Scientist: The target is the 10 kDa anti-sigma factor of phage T4: MNKNIDTVREIITVASILIKFSREDIVENRANFIAFLNEIGVTHEGRKLNQNSFRKIVSELTQEDKKTLIDEFNEGFEGVYRYLEMYTNK

The starting nanobody, numbered sequentially, is: EVQLVESGGGVVQPGGSLRLSCAASGFTISSYIMYWYRQAAGIERELIATIFKGGYTLYVDSVKGRFTISRDNSENTMYLQMNSLRAEDTGLYYCARSRGLNPYFFYWGQGTLVTVSS

Predicted structure:
């Protein structure tokens, strides 16, 4: 439970940083974003991310978890969350 | 306890250089995303540079090519090399570490003042 939301929180944090530095190009491409996350050392349960684990971690968020993350990251964050939803639909 | 201490600020002429230090204690600096912010009078703190756990760096456009963030893990210290300084770079410079994974709650240093004036 806490592990999935904590990993997604870190993922959203990195995405938010990339956007603040005008690197939305990395966030827009799932493969590039996952490669970037692995390059900077983001892991889930001690393992590097791949497309399957990334999709699973994001798709298993509850509505309560999503609300918590939205509240934590505040206004202007909806665009980053939209990228996460795009990744789970593919 | 987590502590961050900035140093190296001062008065410098336009076009000059300064190197800021951020000495960290209570945590290992390479295990966290570290940030530099600055604050000019009457303005909110502005994120200017970030170094990720693996050493990857990002800069805002206004400082890109002029400022370089680095760290020395053996000294548990982060640095900001500032070159080609301009009057608009004047301000109080802070280093920061996130509190947990949340990017909106930070441990802050006290700041070090940089004044760029002729």

Every structure and binding outcome here is computed, not measured.

What is the expected binding outcome of Tyr56→Ile in the binder's CDR2?

Colleague: Predicted binding is about unchanged. Tyrosine rests against target Phe36 and Ile40, isoleucine against Glu39 and Ile40, so the ring appears dispensable. The starting design remains the incumbent, our best so far.

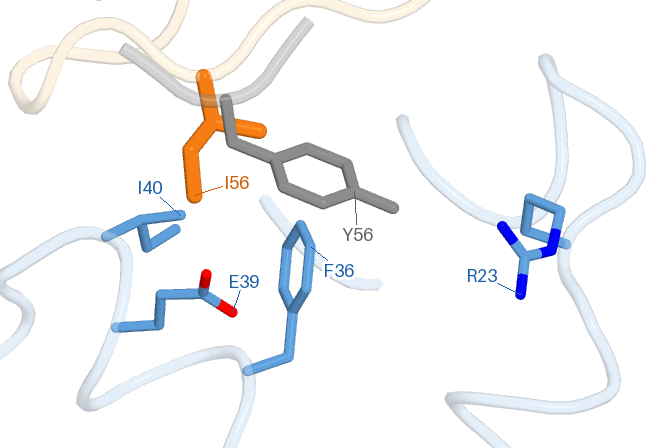
Tyr56→Ile near target Arg23, Phe36, Glu39 and Ile40, with the old side chain gray, the new orange and target residues blue. Dashes in these pictures mark polar contacts in a single prediction; the text goes by what most predictions agree on, which may be fewer bonds.

Scientist: What is the net effect of Tyr59→Leu, also in CDR2?

Colleague: Essentially none is predicted. Either side chain only grazes target Phe21, which suggests a peripheral position.

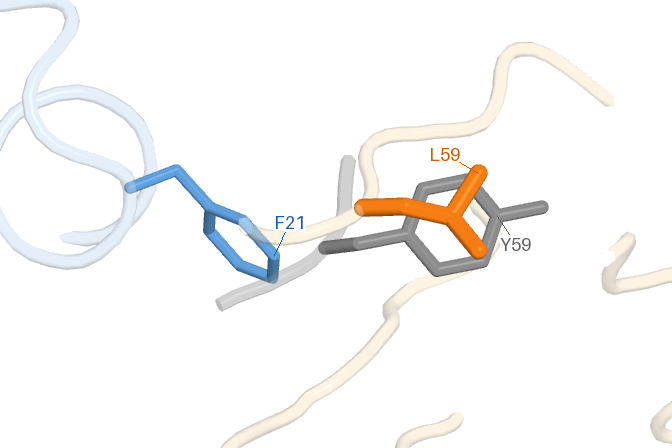
Tyr59→Leu beside target Phe21.

Scientist: How would Tyr104→Met in CDR3 change engagement?

Colleague: It leaves modelled engagement about the same. Tyrosine touches target Phe73 and hydrogen-bonds to its backbone, whereas methionine finds no lasting partner. Binder Leu101 may compensate by reaching target Ser16, Phe73 and Phe77.

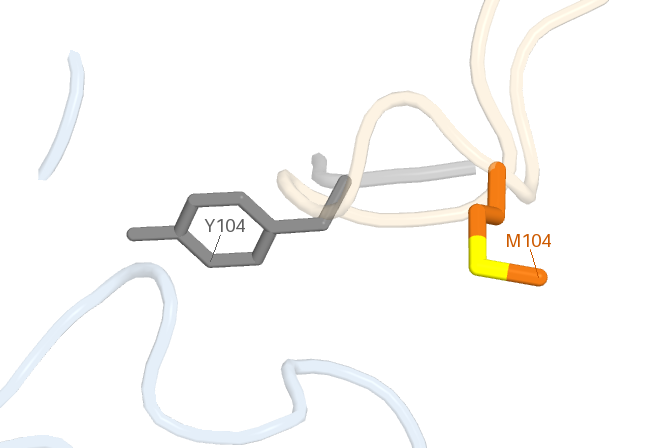
Tyr104→Met, with the old binder overlaid on the new pose.

Scientist: Does Asn102→Glu in CDR3 improve complementarity?

Colleague: No, predicted binding worsens. Asparagine skims target Arg9 and Glu72, while glutamate presses against Glu72 and Phe73, hydrogen-bonding to the latter's backbone. Bringing two acids together may cost more than that earns, and binder Tyr35 and Phe52 also lose hydrophobic contacts.

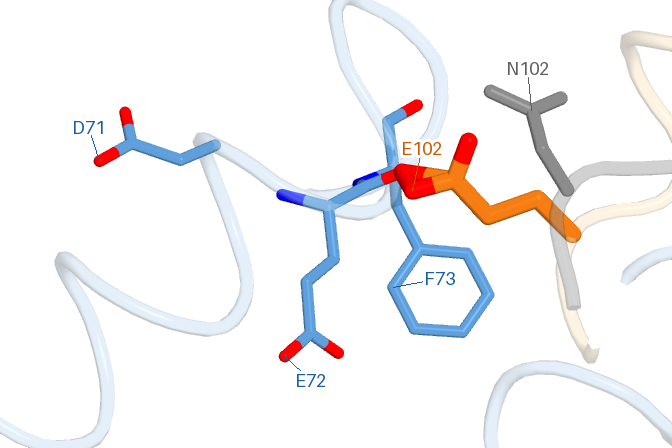
Asn102→Glu overlaid near target Asp71, Glu72 and Phe73.

Scientist: What should we expect from Pro103→Val, next along the loop?

Colleague: Similar predicted binding. Valine keeps proline's contacts with target Thr13 and Phe73, so another compact nonpolar residue seems adequate.

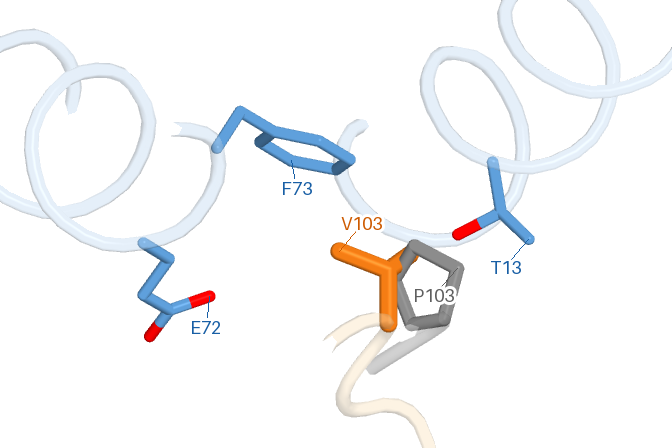
Pro103→Val near target Thr13, Glu72 and Phe73.

Scientist: What is the net effect of the Tyr104→Leu variant?

Colleague: No real change is computed. Leucine gives up the hydrogen bond to target Phe73's backbone but lies against Phe73, Asn74 and Phe77, perhaps an even trade.

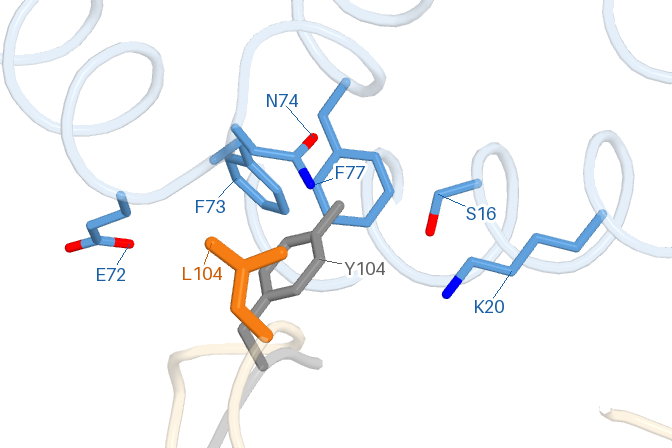
Tyr104→Leu near target Ser16, Lys20, Phe73, Asn74 and Phe77.

Scientist: How would Lys53→Ile in CDR2 alter engagement?

Colleague: Predicted engagement holds level. The salt bridge to target Glu10 disappears, and isoleucine hardly reaches target Ile40. The bridge may be worth little, as often happens when water competes for the charges.

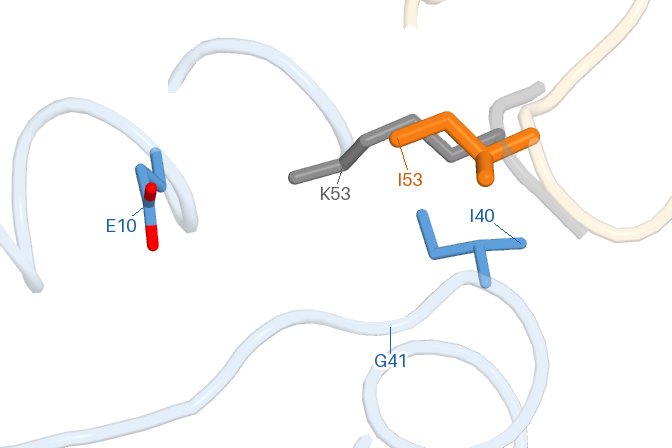
Lys53→Ile near target Glu10, Ile40 and Gly41.

Scientist: Does Lys53→Tyr improve complementarity?

Colleague: Yes, predicted binding improves. In place of the salt bridge, tyrosine both hydrogen-bonds to target Glu10 and leans against it. Since isoleucine brings no gain, that combination probably matters more than removing the charge. This variant becomes the incumbent.

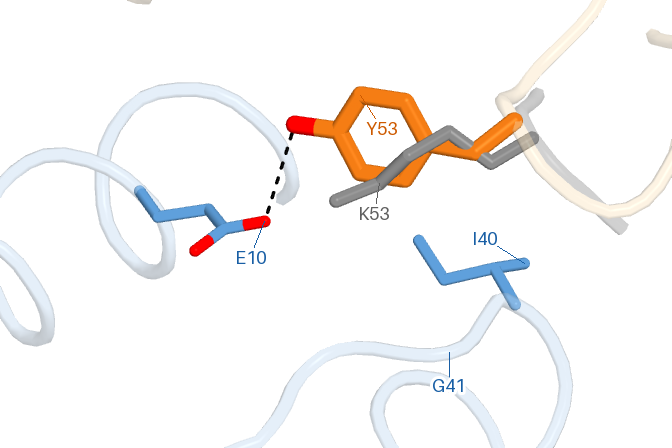
Lys53→Tyr near target Glu10, Ile40 and Gly41.

Scientist: What is the expected outcome of Leu101→Arg in CDR3?

Colleague: Binding is expected to stay about the same. Leucine contacts target Arg9 and Glu10, and its backbone bonds to Thr13. Arginine shifts that bond to target Arg9 and forms a salt bridge with Asp6. Binder Tyr53 and Tyr56 lose packing, possibly cancelling any benefit.

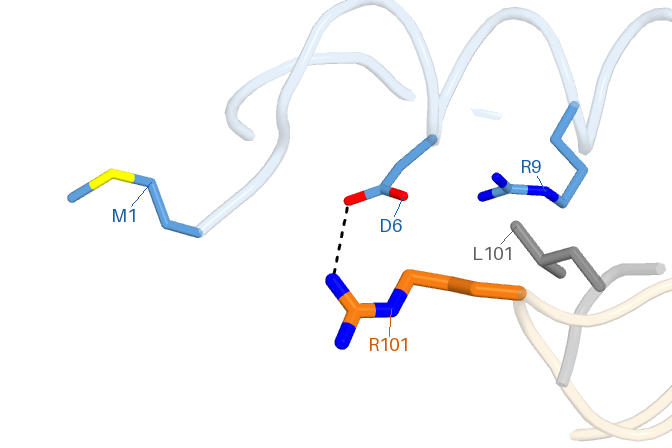
Leu101→Arg overlaid near target Met1, Asp6 and Arg9.

Scientist: On balance, what does Tyr56→Ser do to the incumbent?

Colleague: It has no appreciable predicted effect. Packing against target Phe36, Glu39 and Ile40 gives way to a hydrogen bond with Glu39. Binder Tyr53 settles against target Ile40 and Gly41, perhaps covering for the missing ring.

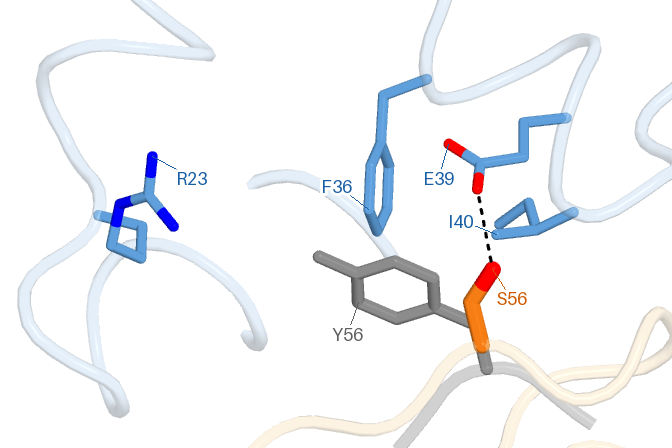
Tyr56→Ser near target Arg23, Phe36, Glu39 and Ile40.

Scientist: How would Leu58→Ile in CDR2 affect engagement?

Colleague: Modelled engagement is much the same. Both isomers sit against target Phe21, which apparently accepts either branching pattern.

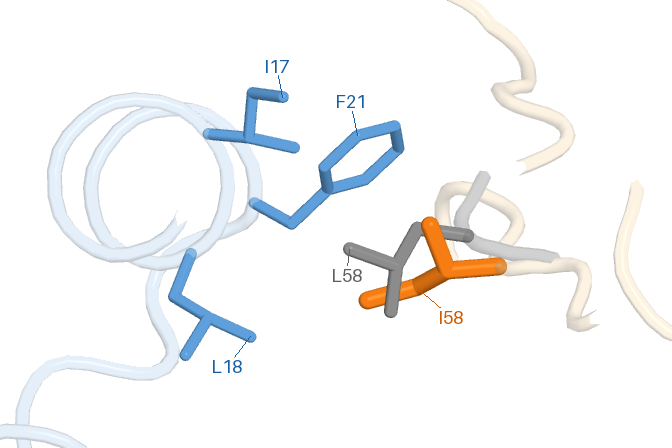
Leu58→Ile near target Ile17, Leu18 and Phe21.

Scientist: Does Thr50→Tyr in CDR2 improve the fit?

Colleague: No, predicted binding is far worse. Threonine nestles against target Phe21, but with tyrosine the binder cannot be placed reliably. The ring may be too large, though there are no dependable contacts to confirm that.

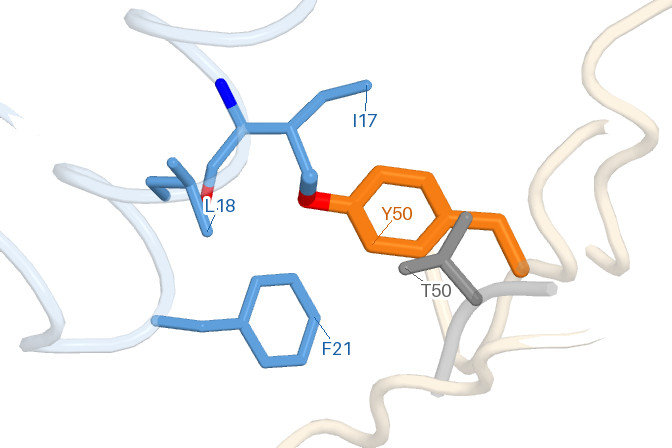
Thr50→Tyr near target Ile17, Leu18 and Phe21.

Scientist: What outcome is expected for Asn102→Arg?

Colleague: Improved predicted binding, making this the incumbent. The contacts don't readily explain it: asparagine hydrogen-bonds to the backbone of target Glu72, a residue arginine merely brushes. Binder Pro103 does gain contact with that glutamate, and binder Tyr104 bonds to target Ser16. Positive charge may suit this acidic spot, consistent with the loss from Asn102→Glu.

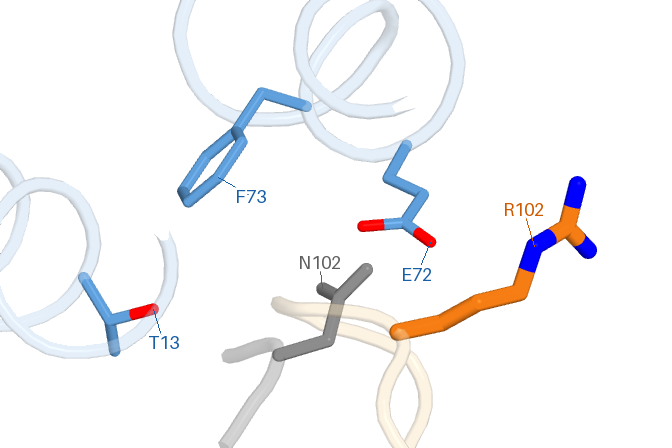
Asn102→Arg near target Thr13, Glu72 and Phe73.

Scientist: What is the net effect of Thr50→Asp?

Colleague: A net loss in predicted binding. Aspartate meets target Phe21 as threonine does, but a carboxylate probably pays to shed water beside that hydrophobic ring. Together with the tyrosine result, this suggests the position needs something small and uncharged.

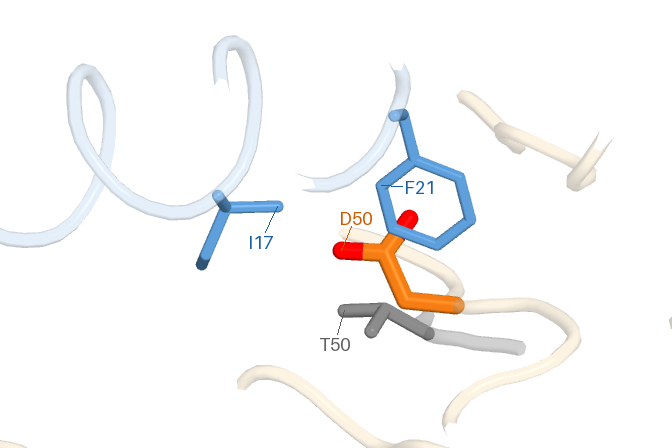
Thr50→Asp near target Ile17 and Phe21.

Scientist: How would Tyr104→Ala change engagement?

Colleague: It probably weakens it, though this prediction is uncertain. Tyrosine now hydrogen-bonds to target Ser16 and lies against Lys20. Alanine keeps neither contact, and binder Pro103 slips off target Glu72 and Phe73.

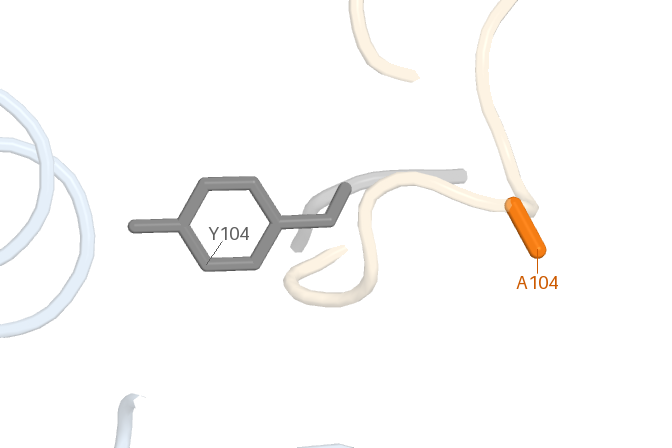
Tyr104→Ala, with the old binder overlaid on the new pose.

Scientist: Does Gly54→Thr in CDR2 improve complementarity?

Colleague: Yes, computed binding improves, and the substitution is carried forward. Glycine scarcely meets target Ile40. Threonine fits against it and hydrogen-bonds to the backbone of target Glu39 and Ile40, with a further bond between the two main chains. A target helix ends here, likely leaving backbone groups free for a hydroxyl partner.

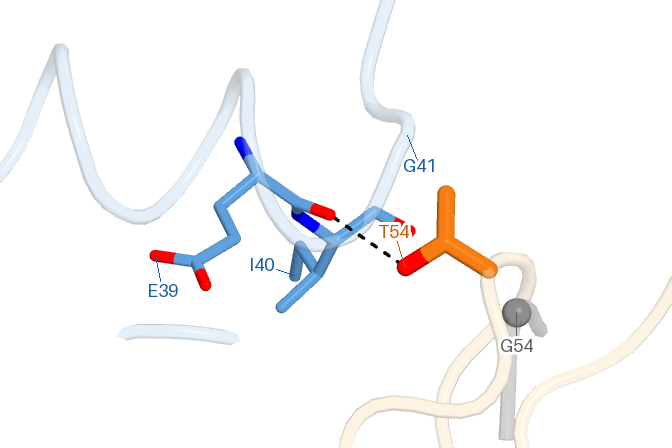
Gly54→Thr near target Glu39, Ile40 and Gly41.

Scientist: What should we expect from Thr54→Trp?

Colleague: Greatly diminished predicted binding. Tryptophan touches target Ile40 and Gly41 but forfeits threonine's hydrogen bonds. Bulk seems a poor replacement for that close polar fit.

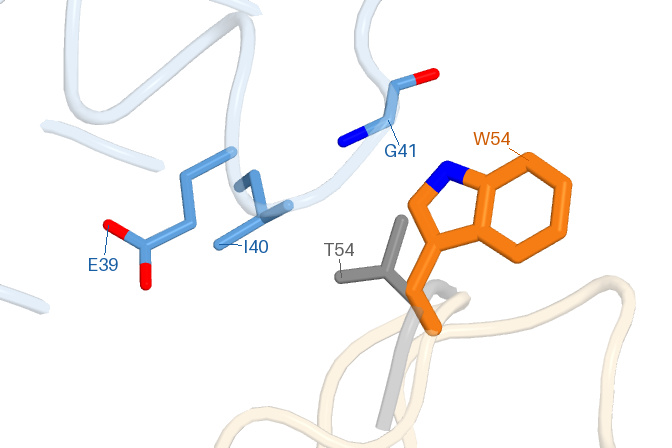
Thr54→Trp near target Glu39, Ile40 and Gly41.

Scientist: What is the net effect of Tyr104→Ser?

Colleague: A predicted loss. Tyrosine bonds to target Ser16 and rests against Ser16, Lys20 and Gly76, while serine holds no stable contact. As with alanine, binder Pro103 leaves target Glu72 and Phe73. Methionine and leucine are tolerated in the starting design, so size may matter more than a hydroxyl.

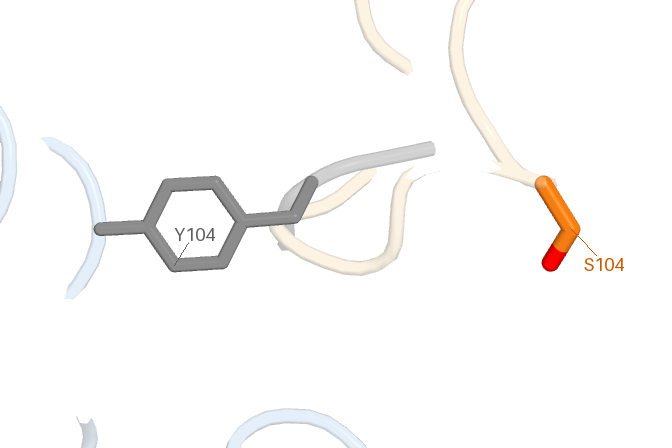
Tyr104→Ser, with the old binder overlaid on the new pose.

Scientist: Which design is best overall?

Colleague: Lys53→Tyr + Gly54→Thr + Asn102→Arg, with a confidently modelled interface and far better predicted binding than the start: EVQLVESGGGVVQPGGSLRLSCAASGFTISSYIMYWYRQAAGIERELIATIFYTGYTLYVDSVKGRFTISRDNSENTMYLQMNSLRAEDTGLYYCARSRGLRPYFFYWGQGTLVTVSS

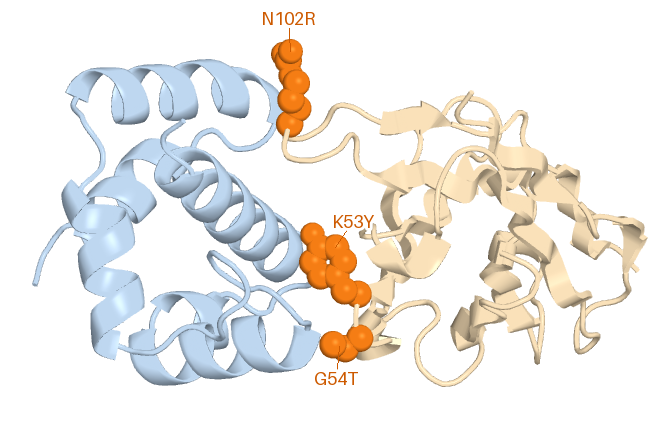
The final complex, with the target pale blue, the binder pale orange and substituted side chains as orange spheres.

Scientist: What does this target want from a binder?

Colleague: The predictions favor covering a hydrophobic surface and adding hydrogen bonds around it. Binder Ile33, Tyr35 and Phe52 cover target Ile17, and Phe52 also reaches target Phe36 and Ile40. Binder Leu47, Thr50, Leu58 and Val60 gather around target Phe21.

In CDR2, they favor a small, uncharged residue at 50, tyrosine at 53 for target Glu10, and threonine at 54 for the backbone of target Glu39 and Ile40. In CDR3, they favor arginine at 102 near target Glu72, a compact nonpolar residue at 103 against target Phe73, and a large side chain at 104, where tyrosine reaches target Ser16 and Lys20. Binder positions 56, 58, 59 and 101 tolerate the substitutions tried.

They argue against bulky aromatics at binder positions 50 and 54, acids at 50 and 102, and very small residues at 104.